Biochemist: Which surface does this antibody Fv cover on the antibiotic biosynthesis monooxygenase from Celeribacter?

The target sequence is: MNIQMIETVIFQLAEGATETDLAARAQDLEAYFLTFPGYLGRALYKREDGNWVDQISWADQATMEACDAGFRDHPAAAPYMALVKPESVIMHRTPPIFAKAADLEAA

The starting Fv is: VH: QITLKESGPTLVKPTQTLTLTCTVSGFSVADNHVNWIRQPPGKALEWLGVILRNGGARYNAAFMSRLTITKDNSKNQVVLTMNNMDPVDTATYYCARLILNWFVTGMDYWGQGTLVTVSS VL: DIQMTQSPSSLSASVGDRVTITCKASQDGIVYVAWYQQKPGKAPKLLIYDTSNRYTGVPDRFSGSGYGTDFTFTISSLQPEDIATYFCQQDQFYPWTFGQGTKLEIK

Predicted complex (target, then binder):
Amino acid sequence: MNIQMIETVIFQLAEGATETDLAARAQDLEAYFLTFPGYLGRALYKREDGNWVDQISWADQATMEACDAGFRDHPAAAPYMALVKPESVIMHRTPPIFAKAADLEAA
Amino acid sequence: QITLKESGPTLVKPTQTLTLTCTVSGFSVADNHVNWIRQPPGKALEWLGVILRNGGARYNAAFMSRLTITKDNSKNQVVLTMNNMDPVDTATYYCARLILNWFVTGMDYWGQGTLVTVSS
Amino acid sequence: DIQMTQSPSSLSASVGDRVTITCKASQDGIVYVAWYQQKPGKAPKLLIYDTSNRYTGVPDRFSGSGYGTDFTFTISSLQPEDIATYFCQQDQFYPWTFGQGTKLEIK
């Protein structure tokens, strides 16, 4: 499957939120993303400047948009969003000009 | 300049089918989501449903048995069809653009509204 | 369906007054709430999204807050042009639902 959309969400943790809580809530939200056949991959990581990045690869824009439409209705969404400092959020959604998943035959 | 305009005003008889067209300028319905909302006289707004940019639709369950929302990307139009109209469906009907992602949900541009009257 | 109940149904205040309108959700939890202004014969305008964020171009005298079931909309210093009906809306769980409105008048 080819990656046609990269979604990148950059944020700071809300006051009192922990990395352990974020990991747990990200795992709960993973169950929702896995319901979409065009969900290709995700990485949640902390940058050296302290900002967190949730980066998602989508097979197409239509799948990403279908995910958006159900996001707030899913019970895992609000607990995840509660850990995010809202004013810190930067969101990018763009087609990549180059994207490859490694051939995983050996992995 | 963003505008949305509902067709009408419309008079329908009970049991007839309502068709409303929302004509959009200033943005593409191919790239944006559009809602339908109604407001009965003197009452609260009611969300009817949305057509997503990808063509998928979501409906308020109260209306979903008789409501269809479609669009024509080439004409930049969104169409509401509602079967089996009843006098209680008398309302002003609006189409509105929806911003929708993880962090923002809101109806930022609305049409002026169109009156739909259902009477014998 | 989540019912949104606004208080008061009507309100009369003087220019310069602080105005507060409340909205109560019929279900507990984190509920994202928008606030709309509707002048007679006009379509609603979005003022506040996601409970506390002002939409682009909205004056800073308008604010929102809350979580769980109790949400508040405030005009810090009422202006003559603020005469309107104000609606809350939850846009977290389908179907999205609106409060019945609060009609605001100047004394």

Structural biologist: It covers a helical stretch bearing target Glu65, Ala69, Arg72 and Asp73, while CDR-H3 reaches a largely hydrophobic pocket including target Val9, Phe71 and Met91. Numbering is sequential along each chain. Every structure and binding verdict here comes from prediction, with nothing measured. Each mutant is compared with the template, the best design so far.

Biochemist: What happens with light Tyr32Phe in CDR-L1 and light Phe93Lys in CDR-L3 together?

Structural biologist: Predicted affinity rises, and this becomes the template. Light Phe32 still lies against target Arg72 and adds target Met81. Light Lys93 replaces a ring resting on target Asp73 with a salt bridge and a hydrogen bond to that residue's backbone. Both changes suit their neighbors chemically, but neither can take the credit alone.

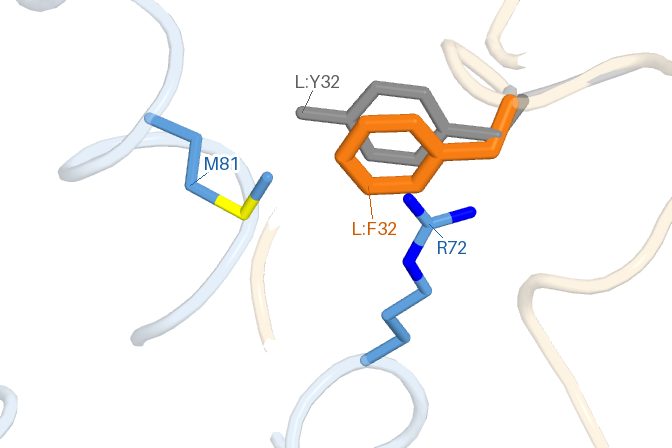
Light Tyr32Phe is shown with the old side chain gray, the new one orange, and target Arg72 and Met81 blue. The close-ups each come from a single predicted structure, whose polar contacts are dashed; the discussion ignores those that don't recur across predictions.

Biochemist: And light Gln92Tyr, in CDR-L3?

Structural biologist: It ranks far worse. The glutamine touches target Arg72, and its backbone hydrogen-bonds to that of target Asp73. The mutant cannot be placed reliably, so crowding by the ring is only a guess.

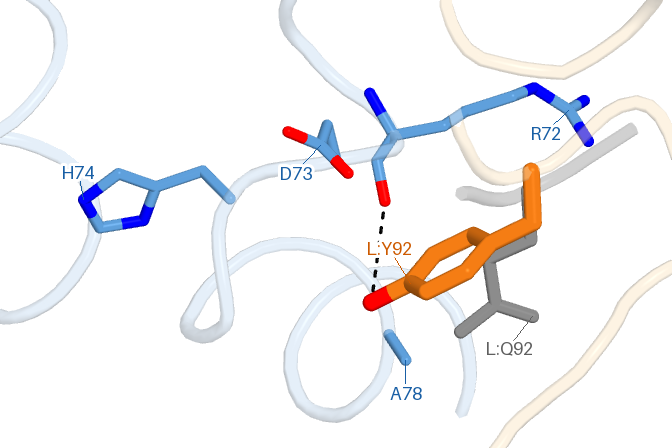
Light Gln92Tyr is shown with target Arg72, Asp73, His74 and Ala78.

Biochemist: What about heavy Trp102Leu, in CDR-H3?

Structural biologist: That mutant is less likely to bind, by the model. The tryptophan spans the pocket, meeting target Glu7, Val9, Phe33, Asp54, Ile56, Phe71, Tyr80 and Met91. Leucine presumably fills less of it, though there is no dependable structure to confirm that.

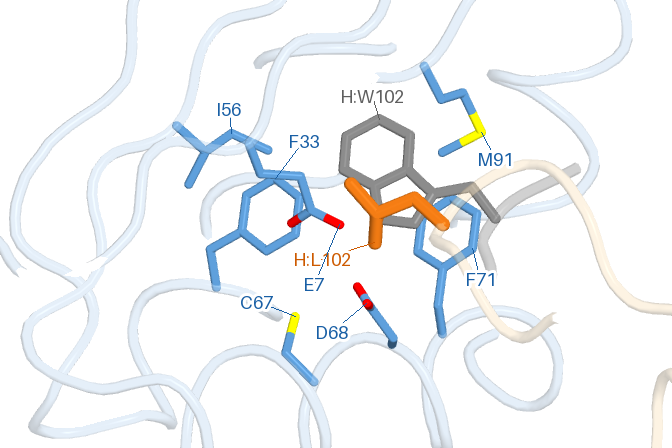
Heavy Trp102Leu appears among target residues including Phe33, Ile56, Phe71 and Met91.

Biochemist: How does heavy Arg53Ser, in CDR-H2, fare?

Structural biologist: It is computed to be favorable and joins the template. A salt bridge to target Glu65 gives way to a hydrogen bond with the same residue. A short polar group may fit more easily against this helix, but the contacts alone don't explain the gain.

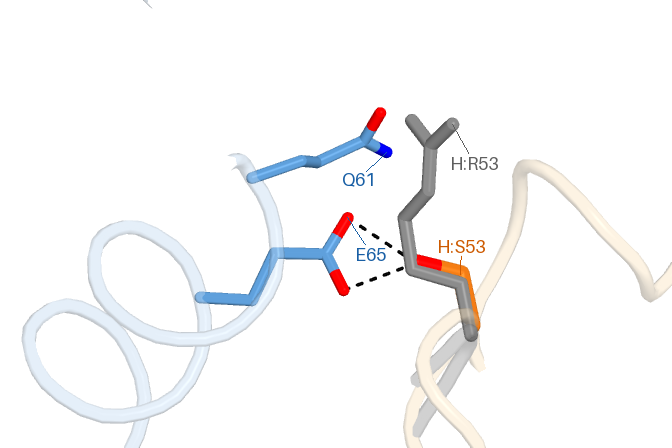
Heavy Arg53Ser is drawn beside target Gln61 and Glu65.

Biochemist: What does heavy Asn101Ile do in CDR-H3?

Structural biologist: Predicted affinity falls. Isoleucine keeps the contact with target Met91 and adds target Arg93, while light Lys93 gains packing against target Asp73. However, heavy Phe103 loses its backbone hydrogen bond to target Arg72. The branched side chain may shift the loop at a cost exceeding the added packing.

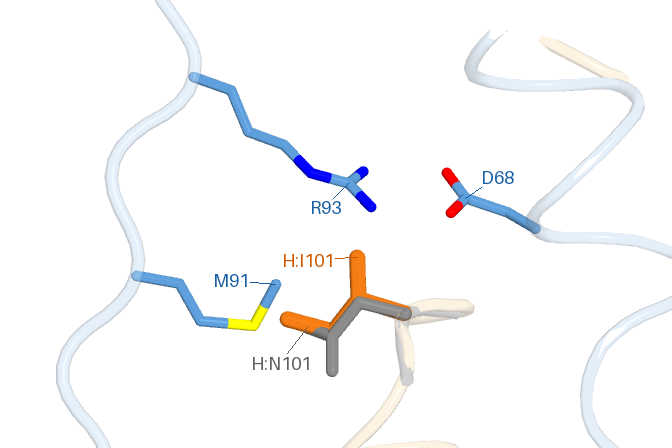
Heavy Asn101Ile is shown with target Asp68, Met91 and Arg93.

Biochemist: And light Asp91Thr, in CDR-L3?

Structural biologist: It is expected to reduce affinity. Aspartate forms a salt bridge with target Arg72, whereas neutral threonine hardly reaches it. The lost charge pairing is the likely cause.

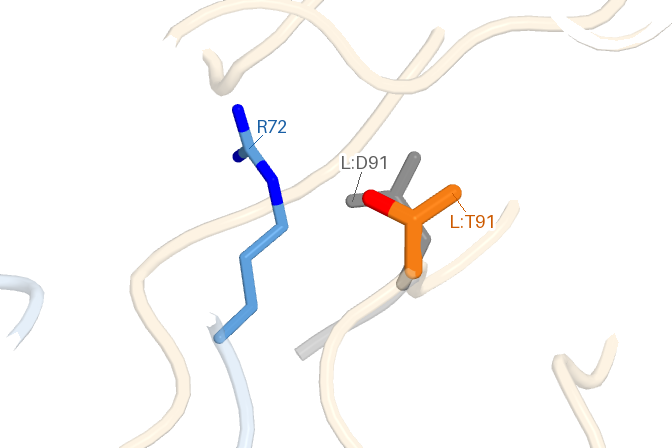
Light Asp91Thr appears beside target Arg72.

Biochemist: Suppose CDR-H3 takes both heavy Phe103Tyr and heavy Val104Tyr?

Structural biologist: The pair ranks worse. Heavy Tyr103 retains the contacts with target Val9, Met81, Val84, Val89 and Met91, and heavy position 104 only grazes target Arg72 either way. Heavy residues 102 and 103 both lose backbone hydrogen bonds to that arginine. Heavy Trp102 also leaves target Tyr80, and light Phe32 leaves target Ala78, although light Tyr94 gains a backbone hydrogen bond to target Asp73. This mutant cannot separate the two substitutions' effects.

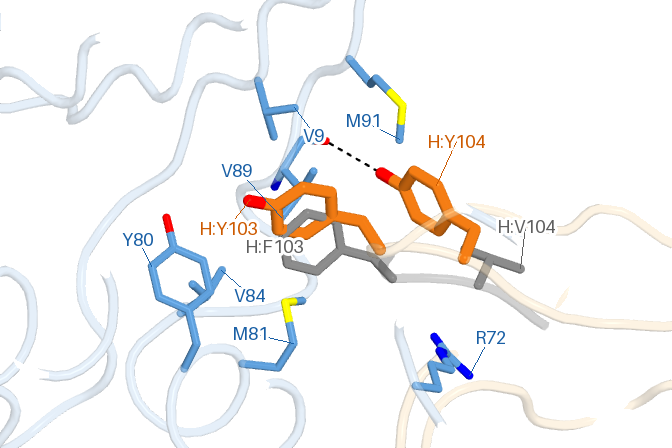
Heavy Phe103Tyr and Val104Tyr are shown with target residues including Arg72, Tyr80, Met81 and Val89.

Biochemist: What comes of heavy Trp102Val?

Structural biologist: Predicted affinity falls steeply. Of the tryptophan's broad pocket contacts, only target Phe71 remains, and the backbone hydrogen bond to target Arg72 goes too. Valine is hydrophobic, but apparently much too short for this cavity.

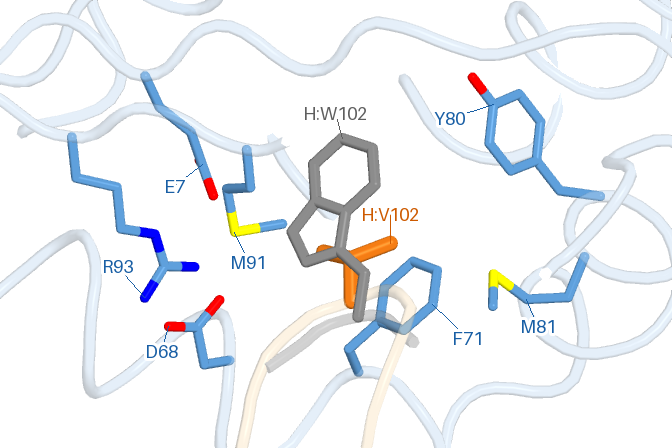
Heavy Trp102Val is drawn with target residues including Glu7, Phe71, Tyr80 and Met91.

Biochemist: How about heavy Val104Asp with light Val31Pro, in CDR-L1?

Structural biologist: By the model, that mutant is far less likely to bind. In the template, heavy Val104 merely brushes target Arg72, as light Val31 does target Ala78. Those contacts don't explain the result, and no trustworthy pose emerges. A charge near the hydrophobic pocket or a proline distorting its loop could be responsible.

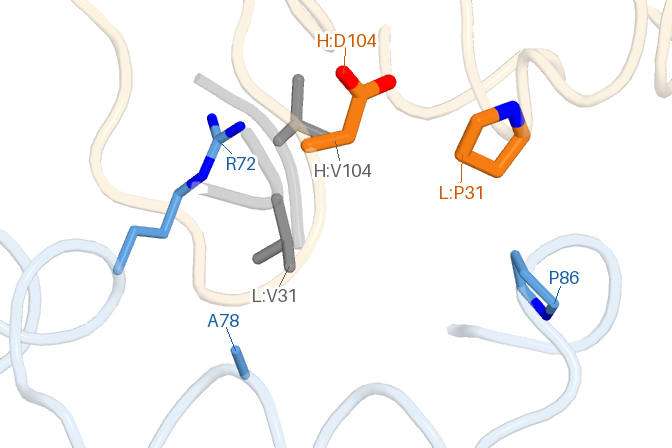
Heavy Val104Asp and light Val31Pro appear with target Arg72, Ala78 and Pro86.

Biochemist: And heavy Trp102Tyr?

Structural biologist: It is computed to be unfavorable. Tyrosine keeps target Glu7, Val9, Phe71 and Met91, adding a hydrogen bond to that glutamate and contact with target Cys67. But it gives up target Phe33, Asp54, Ile56 and Tyr80, and both it and heavy Phe103 lose backbone hydrogen bonds to target Arg72. A single ring seems unable to replace the broader indole.

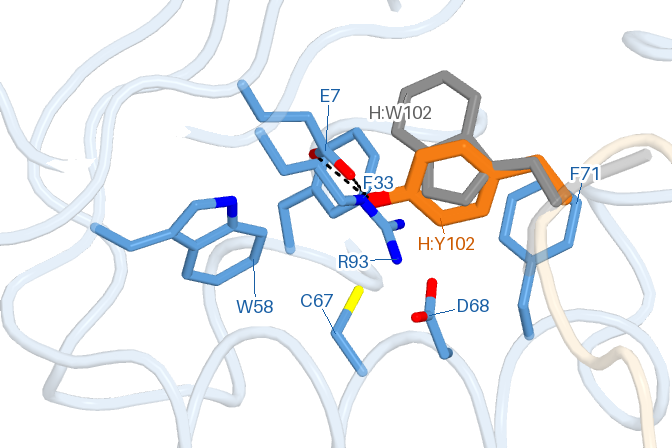
Heavy Trp102Tyr is shown among target residues including Glu7, Phe33, Cys67 and Phe71.

Biochemist: Where does heavy Phe103Val rank?

Structural biologist: It ranks worse than the template. Valine still meets target Val89 and Met91 but no longer target Val9, Met81 or Val84. The backbone hydrogen bonds from heavy residues 102 and 103 to target Arg72 also disappear. The ring's reach probably lets it cover the whole nonpolar patch.

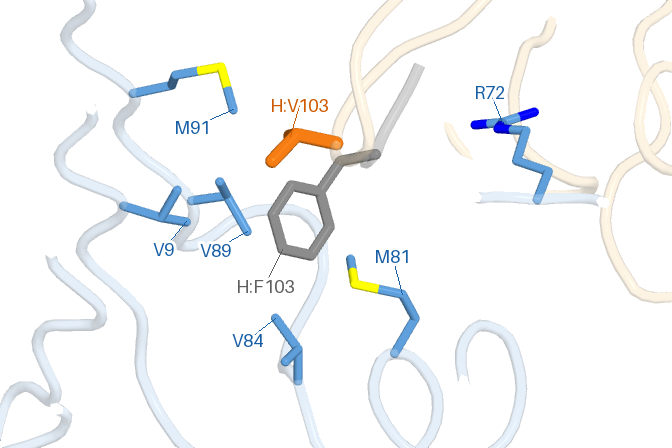
Heavy Phe103Val is drawn with target Val9, Arg72, Met81, Val84, Val89 and Met91.

Biochemist: What about light Asp91Ala?

Structural biologist: Predicted affinity falls. Alanine scarcely contacts target Arg72, so the salt bridge is gone, and light Lys93 loses its hydrogen bond to the backbone of target Asp73. Together with the threonine mutant, this suggests that the negative charge matters here.

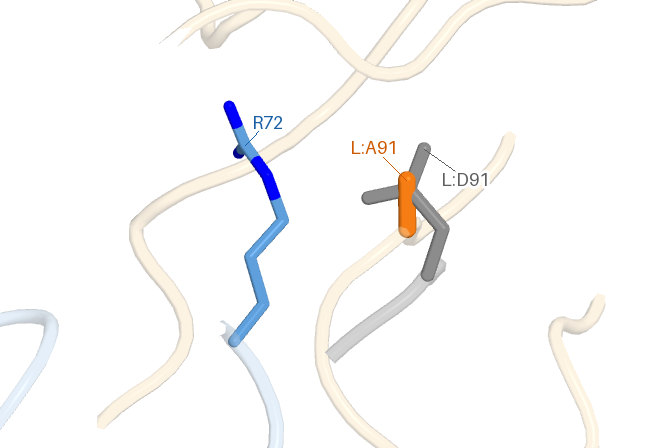
Light Asp91Ala is shown next to target Arg72.

Biochemist: And light Phe32Met?

Structural biologist: It is expected to reduce affinity greatly. Phenylalanine lies against target Arg72, Ala78 and Met81, while the mutant's placement is uncertain. I infer that a flat ring, whether phenylalanine or the starting tyrosine, supports the arginine better than a flexible chain.

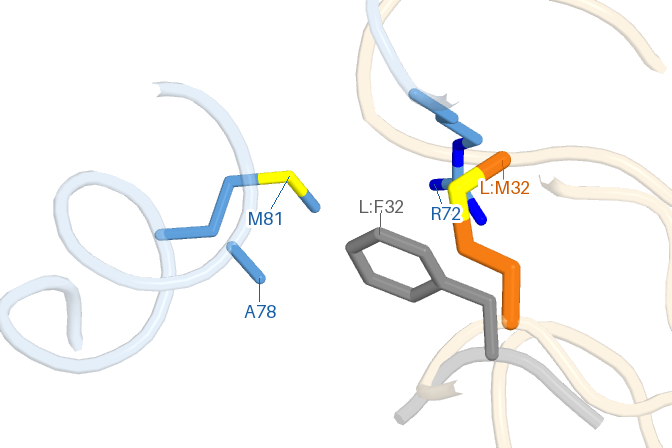
Light Phe32Met is laid onto the earlier design's pose, with target Arg72, Ala78 and Met81.

Biochemist: What does heavy Phe103Tyr do on its own?

Structural biologist: It makes binding less likely, by the model. The ring keeps the same hydrophobic partners, but the backbone hydrogen bond to target Arg72 is lost, and heavy Trp102 parts from target Val9. So it carries a cost even without heavy Val104Tyr, perhaps because a hydroxyl sits poorly among nonpolar side chains.

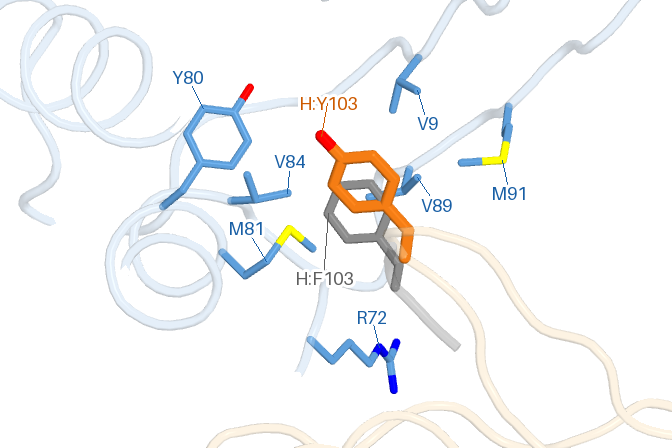
Heavy Phe103Tyr appears with target residues including Val9, Met81, Val84 and Val89.

Biochemist: How does heavy Asn54Ala, in CDR-H2, fare?

Structural biologist: It is expected to enhance affinity and is carried forward. Alanine loses asparagine's hydrogen bond to the backbone of target Ala62 and its packing against target Glu65. It still touches that alanine, keeps a backbone hydrogen bond to the glutamate, and adds target Gln61. Nearby, heavy Leu52 now meets target Glu65, and heavy Ser53 gains a hydrogen bond to target Gln61 and a backbone one to target Glu65. Heavy Trp102 loses its backbone hydrogen bond to target Arg72, so that bond seems dispensable. The smaller residue may let CDR-H2 settle against the helix.

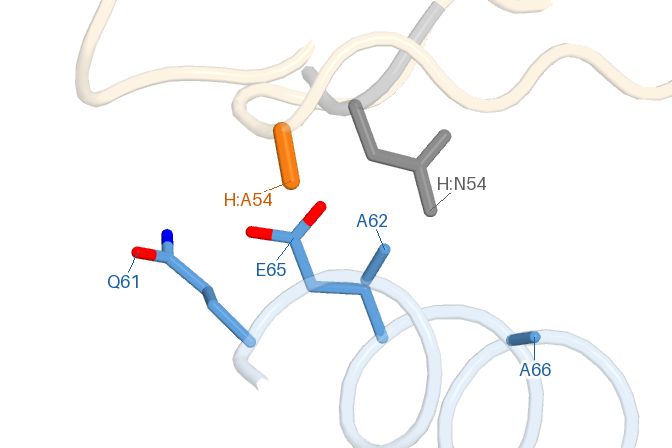
Heavy Asn54Ala is shown with target Gln61, Ala62, Glu65 and Ala66.

Biochemist: Which design is best overall?

Structural biologist: The one combining light Tyr32Phe and Phe93Lys with heavy Arg53Ser and Asn54Ala. It ranks far better than the start, and its interface is predicted with confidence.

Its sequence is: VH: QITLKESGPTLVKPTQTLTLTCTVSGFSVADNHVNWIRQPPGKALEWLGVILSAGGARYNAAFMSRLTITKDNSKNQVVLTMNNMDPVDTATYYCARLILNWFVTGMDYWGQGTLVTVSS VL: DIQMTQSPSSLSASVGDRVTITCKASQDGIVFVAWYQQKPGKAPKLLIYDTSNRYTGVPDRFSGSGYGTDFTFTISSLQPEDIATYFCQQDQKYPWTFGQGTKLEIK

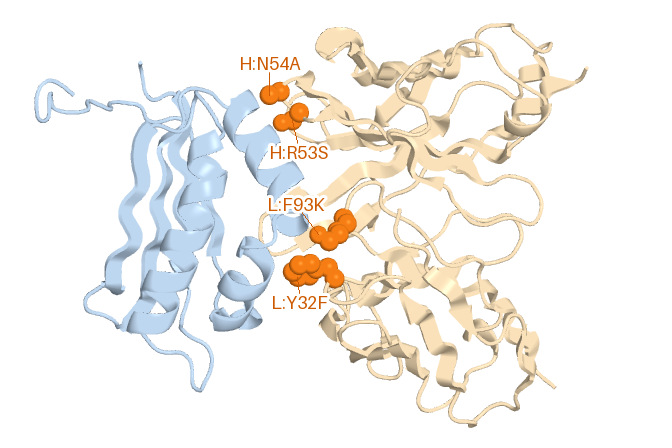
The whole final complex is shown with the target pale blue, the binder pale orange, and side chains that differ from the start as orange spheres.

Biochemist: So what does this target want from a binder?

Structural biologist: The predictions favor tryptophan at heavy 102 to fill the pocket and phenylalanine at heavy 103 to cover the adjoining nonpolar patch. Around target Arg72, they favor an aromatic ring at light 32 and aspartate at light 91, with light Asp50 supplying another salt bridge. At target Asp73, they favor keeping light Gln92, and light Lys93 offers a complementary charge, though its benefit is seen only alongside light Phe32. Against the helix at target Gln61 and Glu65, they favor small residues: serine at heavy 53 and alanine at heavy 54.

They argue against shrinking either CDR-H3 aromatic, adding a hydroxyl at heavy 103, neutralizing light 91, removing the ring at light 32, or placing tyrosine at light 92 or isoleucine at heavy 101. They also disfavor heavy Asp104 combined with light Pro31, even though the valines those replace hardly touch the target.